Engineer: A proline sits beside a leucine in one loop of our target, a flavin reductase family protein from Actinomycetes. The binder is a nanobody.

Target sequence: MTTLESSLHPIDPHRMRAVMAKVPTSVAVVAGDPDGRAALVIGSFVSVSLEPSLVGFFVDRSSTSWPKLRTADLLGISVLSSRQHSMCDKIGRKHEDRFDEAHWTKGPLGSPVLPGAVAHIECRIEQVSPAGDHELVLVRVIGLSEGETTDPLVFHDRGYAGLTAR

Starting nanobody: QVQLQESGGGLVQAGGSLRLSCAASGTTSSDYVSGWYRQAPGKQREWVAGISFDGITNYADFVKGRFTISRDNAKNTVFLQMNSLKPEDTAVYYCNRIEVTEFGGEAPWGKGTQVTVSS

This is the structural model for those sequences.
């Protein structure tokens, strides 16, 4: 018996990635100290709700960092500045010195954050839901600050970019 | 414009207690996040305790059960009650404050307050 799904022609994942690369995204790092440091680079970071204060992001189910990070009671999110592309690469490529204390500080609630970011968010996991080959992670914001740097890191066309004056 | 003044440090014997104060001026907002940090000579500043705008507290493992962070919004002050002090707690203690409603949030670091624990 044929279902509707079995008659559909799936979109090529390569084409999906190529088209979606045209959508500019912010770049953020999610970090925690559940049993030692864990961190994850995200590009699908969104504001979700003002009351309650919720932020959302998506994590690939194949992530090797997320299972450990998920167990942390407190997460720090660093919304990266244009000056932080090197640290972004270090974390994303799992460079062995990515957790060197010289790269990190702690927010006032004790979450690990990256100095020089445009914003810091301290939060707890509110809900984790299936989303195809990803999970949607909703987090409850419990600490929030703007950083000193205002120029965000942008990911677009498979590369890092900054904002340009018009 | 927000300025912070730490106070309450001093010399104390191991096992003793001190209460630190972090008084803020230049603001009347009660909608802030605050933390205590410490720095020993030759070491990096390290986080000690924090309190959120809705009253959630958190502590570094090395002070858990010994220190209590609290705040008094009428006095515009955050406190750190330090009990069962150890020589390892010797440091200059600093507070920070990030107001939810203002750009850039963080007050400049103050001079801190010295805590010295003798054995």
């Amino acid at each position: 018996m044929t279902t509707l799904e079995s008659s559909l022609h799936p979109i090529d994942p390569h084409r999906m990635r190529a088209v979606m690369a045209k959508v500019p995204t912010s770049v953020a790092v999610v970090a925690g100290d559940p049993d030692g440091r864990a961190a994850l680079v995200i590009g699908s970071f969104v504001s979700v709700s003002l009351e309650p204060s919720l932020v959302g992001f998506f994590v690939d189910r194949s992530s090797t960092s997320w299972p450990k990070l998920r167990t942390a009671d407190l997460l720090g999110i660093s919304v990266l500045s244009s000056r932080q592309h090197s640290m972004c690469d270090k974390i994303g490529r799992k460079h062995e010195d990515r957790f060197d204390e010289a790269h990190w500080t702690k927010g006032p609630l004790g979450s690990p954050v990256l100095p020089g970011a445009v914003a810091h968010i301290e939060c707890r996991i509110e809900q984790v839901s299936p989303a195809g080959d990803h999970e949607l992670v909703l987090v409850r914001v419990i600490g929030l600050s703007e950083g000193e740097t205002t120029d965000p890191l942008v990911f677009h066309d498979r590369g890092y970019a900054g904002l340009t004056a018009r | 414009q927000v300025q912070l003044q730490e106070s309450g440090g001093g010399l104390v014997q191991a096992g003793g207690s001190l209460r630190l104060s972090c008084a803020a001026s230049g603001t009347t907002s009660s909608d802030y996040v605050s933390g205590w940090y410490r720095q020993a000579p030759g070491k990096q500043r390290e986080w000690v305790a924090g309190i959120s705008f809705d009253g959630i507290t958190n502590y570094a493992d090395f002070v858990k059960g010994r220190f209590t962070i609290s705040r008094d919004n009428a006095k515009n002050t955050v406190f750190l009650q330090m009990n069962s002090l150890k020589p390892e707690d010797t440091a200059v203690y600093y507070c920070n404050r990030i107001e939810v409603t203002e750009f850039g949030g963080e007050a400049p670091w103050g001079k801190g307050t010295q805590v010295t624990v003798s054995s």

What kind of evidence do we have?

Analyst: Every structure and outcome here is computed, and none rests on a binding measurement. Numbering is sequential along each chain, not by an antibody scheme. Each round modifies the best design so far, beginning with a nanobody that has no reliable pose on the target.

Engineer: What does G50I do in CDR2?

Analyst: Without a pose, Gly50 has no known partners. The replacement is predicted to impair binding. Placement stays uncertain, so contacts offer no explanation, and we keep the starting design.

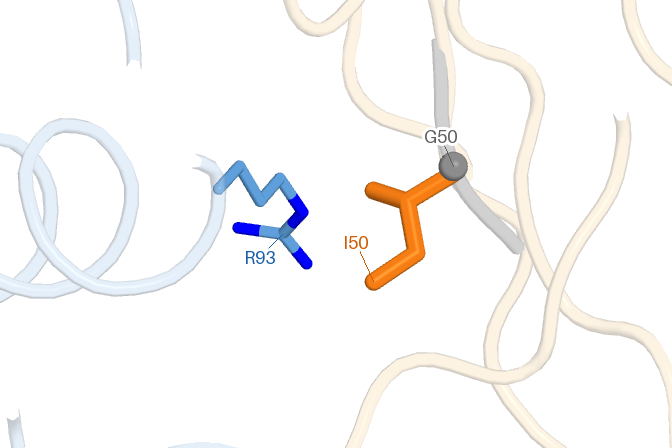
G50I near the target's Arg93, with the old binder overlaid on the new pose; the old side chain is gray, the new one orange and target residues blue. Here and below, any dashes link polar atoms that lie close in one sampled model; a bond that most other predictions lack is treated as absent in the text.

Engineer: And G35R, in CDR1?

Analyst: Gly35 likewise has no assignable contacts. Arginine is predicted to impair binding and is dropped. It adds bulk and charge, but the pose remains too doubtful to blame either.

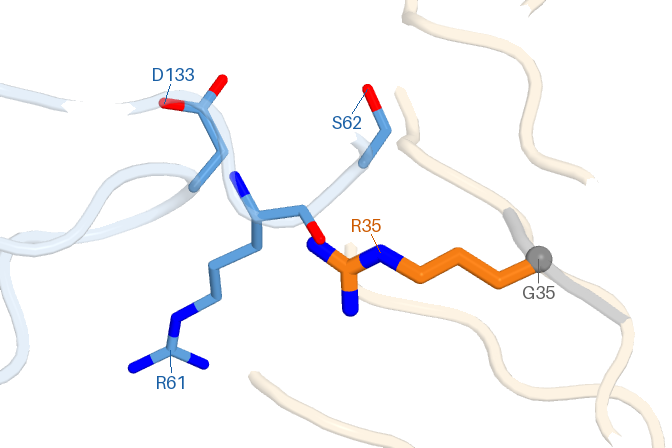
G35R near the target's Arg61, Ser62 and Asp133, with the old binder overlaid on the new pose.

Engineer: Suppose we combine V33I, F53Y, I98V and G104F?

Analyst: These span all three CDRs, at positions with unknown partners. Together they are predicted to impair binding, so none is kept. No dependable pose appears, and their effects cannot be separated.

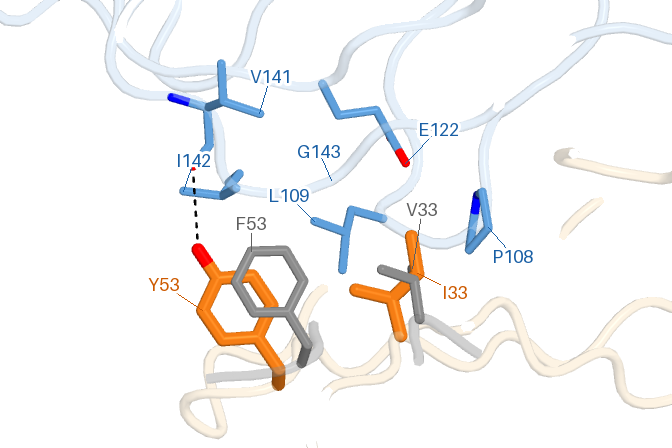
V33I and F53Y with target residues including Pro108, Leu109 and Ile142.

Engineer: What about S34G?

Analyst: What Ser34 touches in CDR1 is also unknown. Removing its side chain is predicted to impair binding. The nanobody still has no settled position to explain why, and serine stays.

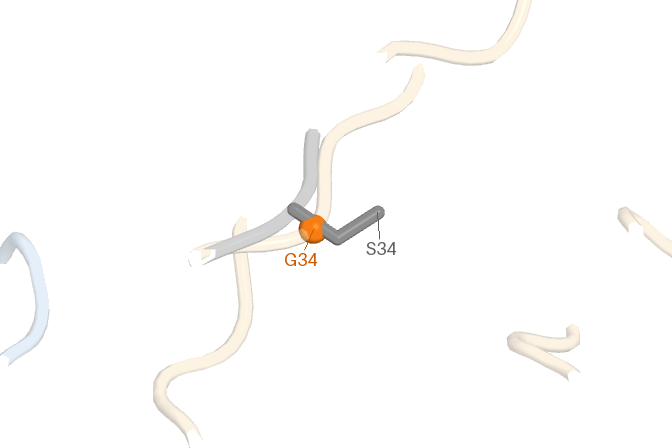
S34G, with the old binder overlaid on the new pose and no target residue close enough to draw.

Engineer: How does N58D fare?

Analyst: Asn58, in CDR2, has no established partner yet. Its acidic counterpart is predicted to impair binding, again without a trustworthy pose. We stay with the starting design.

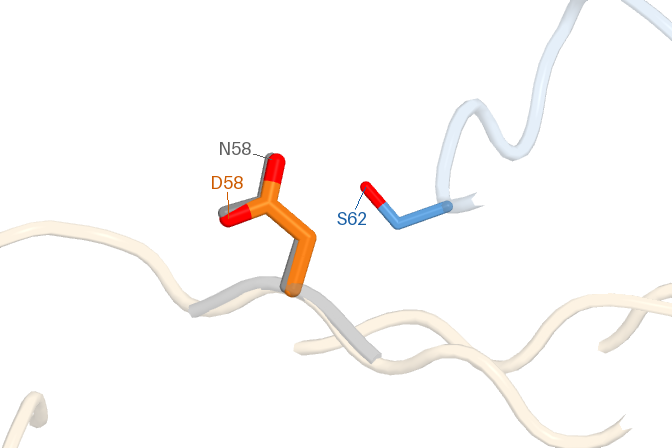
N58D near the target's Ser62, with the old binder overlaid on the new pose.

Engineer: And F103E, in CDR3?

Analyst: Phe103 has no contacts we can trust. Glutamate is predicted to improve binding greatly, giving a new best design so far. The nanobody now settles against the target's Pro108 and Leu109, yet Glu103 makes no lasting contact, so contacts do not explain the gain. Perhaps an exposed charge suits this loop better than a greasy ring.

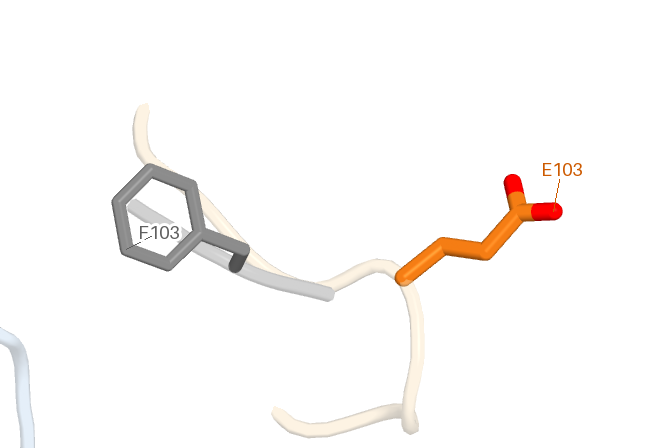
F103E, with the old binder overlaid on the new pose and no target residue close enough to draw.

Engineer: What happens with N58Q?

Analyst: Asn58 now hydrogen-bonds to the backbone of the target's Leu109. Lengthening it is predicted to impair binding, so asparagine stays. Gln58 loses that bond and only grazes the target's Leu109 and Arg124. The extra carbon probably puts its amide out of register.

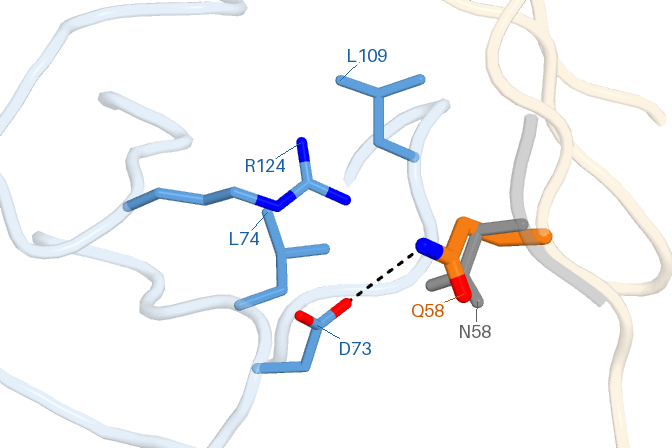
N58Q with the target's Asp73, Leu74, Leu109 and Arg124.

Engineer: Take I98V with V100L, both in CDR3.

Analyst: Ile98 rests against the target's Pro108 and Ser145, while Val100 brushes its Leu144. The pair is predicted to improve binding by a large margin, and both are carried forward. Val98 keeps only the Ser145 packing, and Leu100 still just brushes Leu144. The loop may fit better, but the contacts neither explain the gain nor single out either replacement.

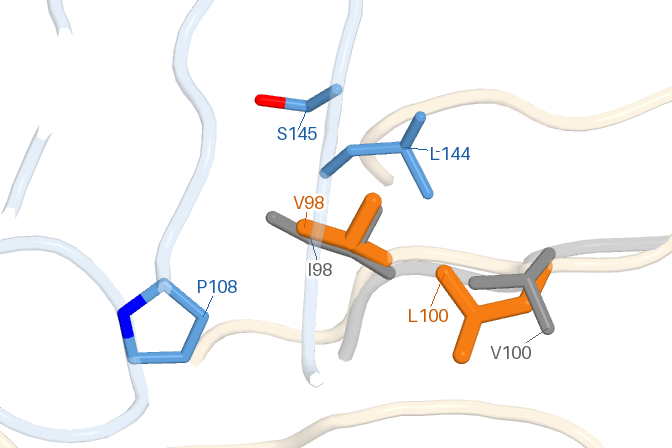
I98V and V100L with the target's Pro108, Leu144 and Ser145.

Engineer: What of S30N, S34M, N58R and L100P together?

Analyst: Ser30 has no steady partner, Ser34 skims the target's Pro108, Asn58 bonds to its Leu109 backbone, and Leu100 skims its Leu144. This set is predicted to impair binding severely and is discarded. Asn30 and Met34 change little in contacts. Arg58 keeps the backbone bond and adds a salt bridge to the target's Asp73 and packing on its Leu74. Pro100 loses contact and may distort CDR3, though no replacement is isolated.

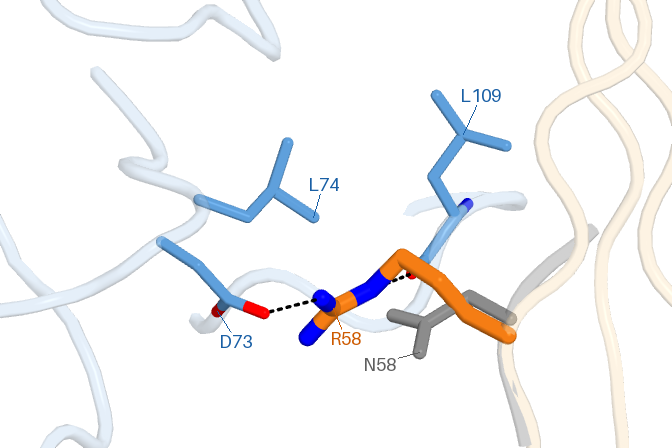
N58R with the target's Asp73, Leu74 and Leu109.

Engineer: And G35L, I51T, N96R and V98T?

Analyst: Gly35, Ile51 and Asn96 lie lightly against the target's Pro108, with Ile51 also reaching its Leu109, and Val98 packs against its Ser145. The combination is predicted to impair binding sharply, so we leave it. No reliable pose survives. Added bulk and polarity around a nonpolar target loop are plausible causes.

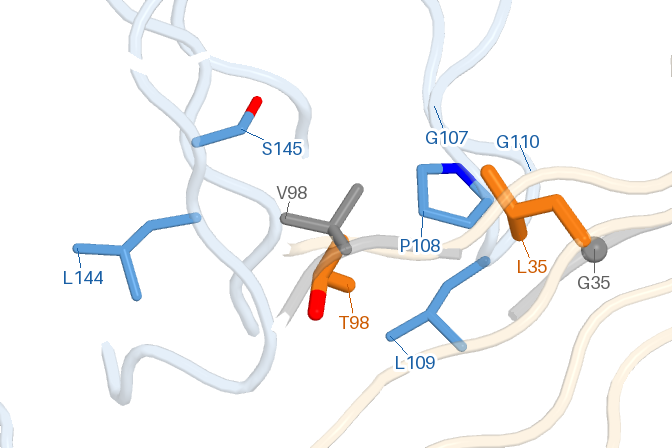
V98T and G35L overlaid on the earlier pose, with target residues including Pro108, Leu109 and Ser145.

Engineer: How about S34M, E99D, L100V and T101V?

Analyst: Ser34 grazes the target's Pro108 and Leu100 its Leu144; Glu99 and Thr101 have no stable partners. These replacements are predicted to impair binding heavily, and none stays. Met34 still grazes Pro108, Asp99 brushes Leu144, Val100 shifts toward the target's Ile142, and Val101 stays free. Such faint contacts explain little. As in an earlier round, Met34 arrives and Leu100 goes, making both changes suspects.

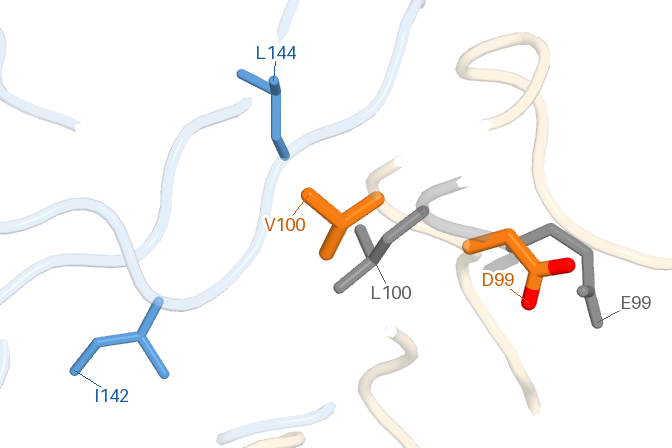
L100V and E99D with the target's Ile142 and Leu144.

Engineer: What do S34A, G35V, I51V and N96Y do?

Analyst: All the old residues sit at the fringe of the target's Pro108, and Ile51 also skims its Leu109. The group is predicted to impair binding and is set aside. Ala34 and Tyr96 make no steady contact, and Val51 only skims Leu109. Val35 and Val98 gain packing on Pro108, as does the binder's Ile56 on the target's Arg124 and Ile142. However, the binder's Tyr37 loses its hydrogen bonds to the backbone of the target's Lys106 and Gly107. The added packing probably fails to repay that loss.

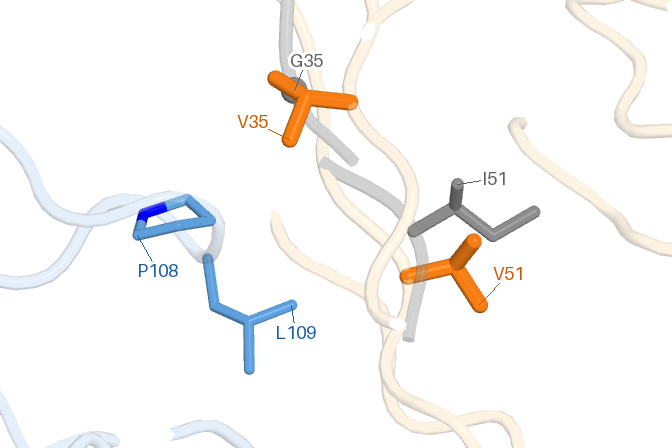
G35V and I51V with the target's Pro108 and Leu109.

Engineer: Consider D31V, F53Y, I56L and N58R.

Analyst: Asp31 has no steady partner. Phe53 lies against the target's Ile142, Ile56 brushes its Arg124, and Asn58 holds its Leu109 backbone. Collectively, the replacements are predicted to improve binding, and this becomes the best design so far. Val31 stays free, Tyr53 loosens on Ile142, and Leu56 grazes the target's Leu74, Arg124 and Ile142. Arg58 again keeps the backbone bond, pairs with the target's Asp73 and lays its long stem on Leu74. The binder's Val33 and Asn96 gain packing on the target's Gly143 and Pro108, respectively. Arginine is an appealing explanation, but it also appeared in a losing set and is never tested alone.

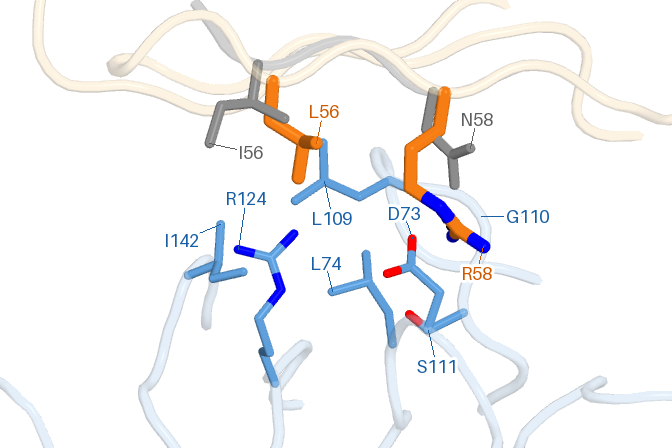
N58R and I56L with target residues including Asp73, Leu74, Leu109, Arg124 and Ile142.

Engineer: What about G50Y with L100Y?

Analyst: Gly50 just meets the target's Pro108 and Leu109, and Leu100 skims its strand from Ile142 to Leu144. The tyrosines are predicted to impair binding greatly and are dropped. The pose becomes unreliable. A ring may not fit where glycine approaches the target loop, though Tyr100 could be responsible too.

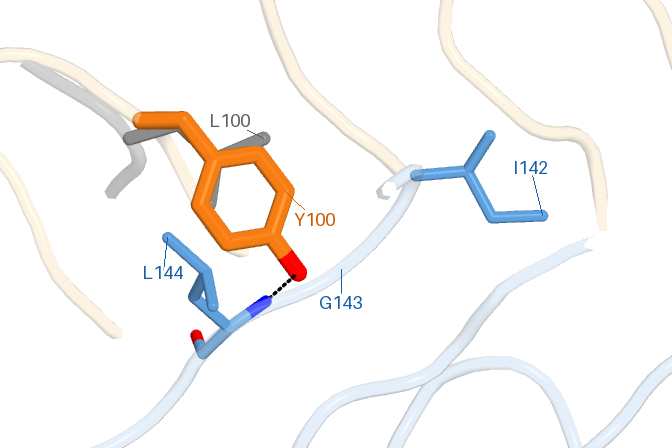
L100Y with the target's Ile142, Gly143 and Leu144.

Engineer: And V98F?

Analyst: Val98 now lightly touches the target's Pro108, Leu144 and Ser145. Phenylalanine is predicted to leave binding about the same, so valine stays. Phe98 presses on Pro108 and Ser145, and Leu100 settles onto Leu144, but the binder's Asn96 loses its Pro108 packing. The gains and the loss may cancel.

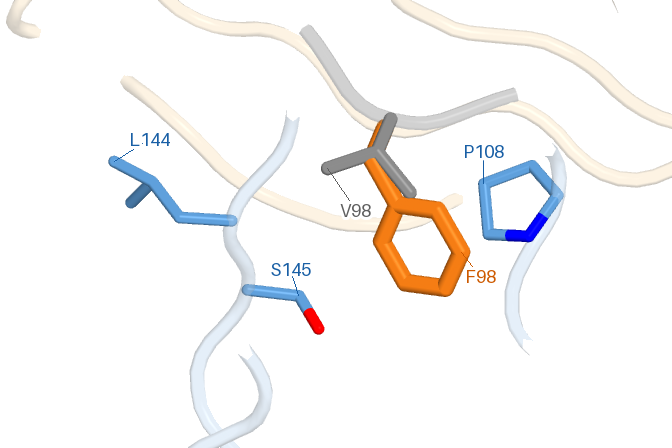
V98F with the target's Pro108, Leu144 and Ser145.

Engineer: Which design is best overall?

Analyst: The one carrying D31V, F53Y, I56L, N58R, I98V, V100L and F103E. It is predicted to bind far better than the start, with a confidently modelled interface.

Its sequence: QVQLQESGGGLVQAGGSLRLSCAASGTTSSVYVSGWYRQAPGKQREWVAGISYDGLTRYADFVKGRFTISRDNAKNTVFLQMNSLKPEDTAVYYCNRVELTEEGGEAPWGKGTQVTVSS

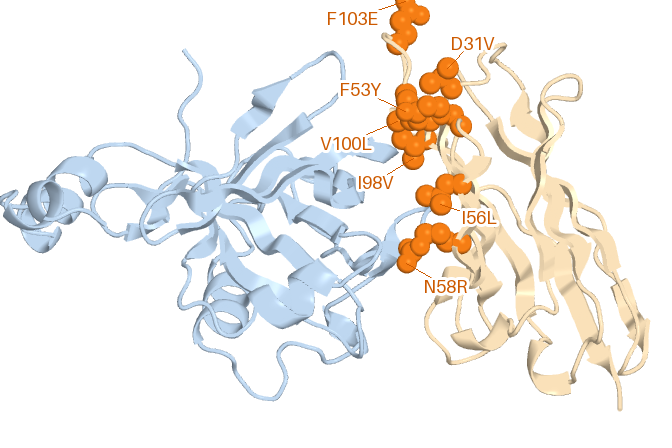
The whole final complex, with the target pale blue, the binder pale orange and side chains that differ from the start as orange spheres.

Engineer: So what does this target want?

Analyst: The predictions favor a snug, mostly nonpolar cradle for its Pro108 and Leu109, with hydrogen bonds to the nearby backbone. The binder's Val33, Ser52 and Asn96 supply compact packing. Framework Trp47 covers the target's Lys106 and Pro108 through Gly110 and bonds to the Pro108 backbone, while framework Tyr37 bonds to the backbone of Lys106 and Gly107. Binder position 58 suits a donor that reaches the target's Leu109 backbone, with arginine also engaging Asp73 and Leu74.

In CDR3, the predictions favor glutamate over phenylalanine at 103, and valine or phenylalanine at 98 alongside Leu100. They argue against glutamine at 58, against disturbing Tyr37's bonds and, more tentatively, against enlarging the binder's Gly35 or Gly50.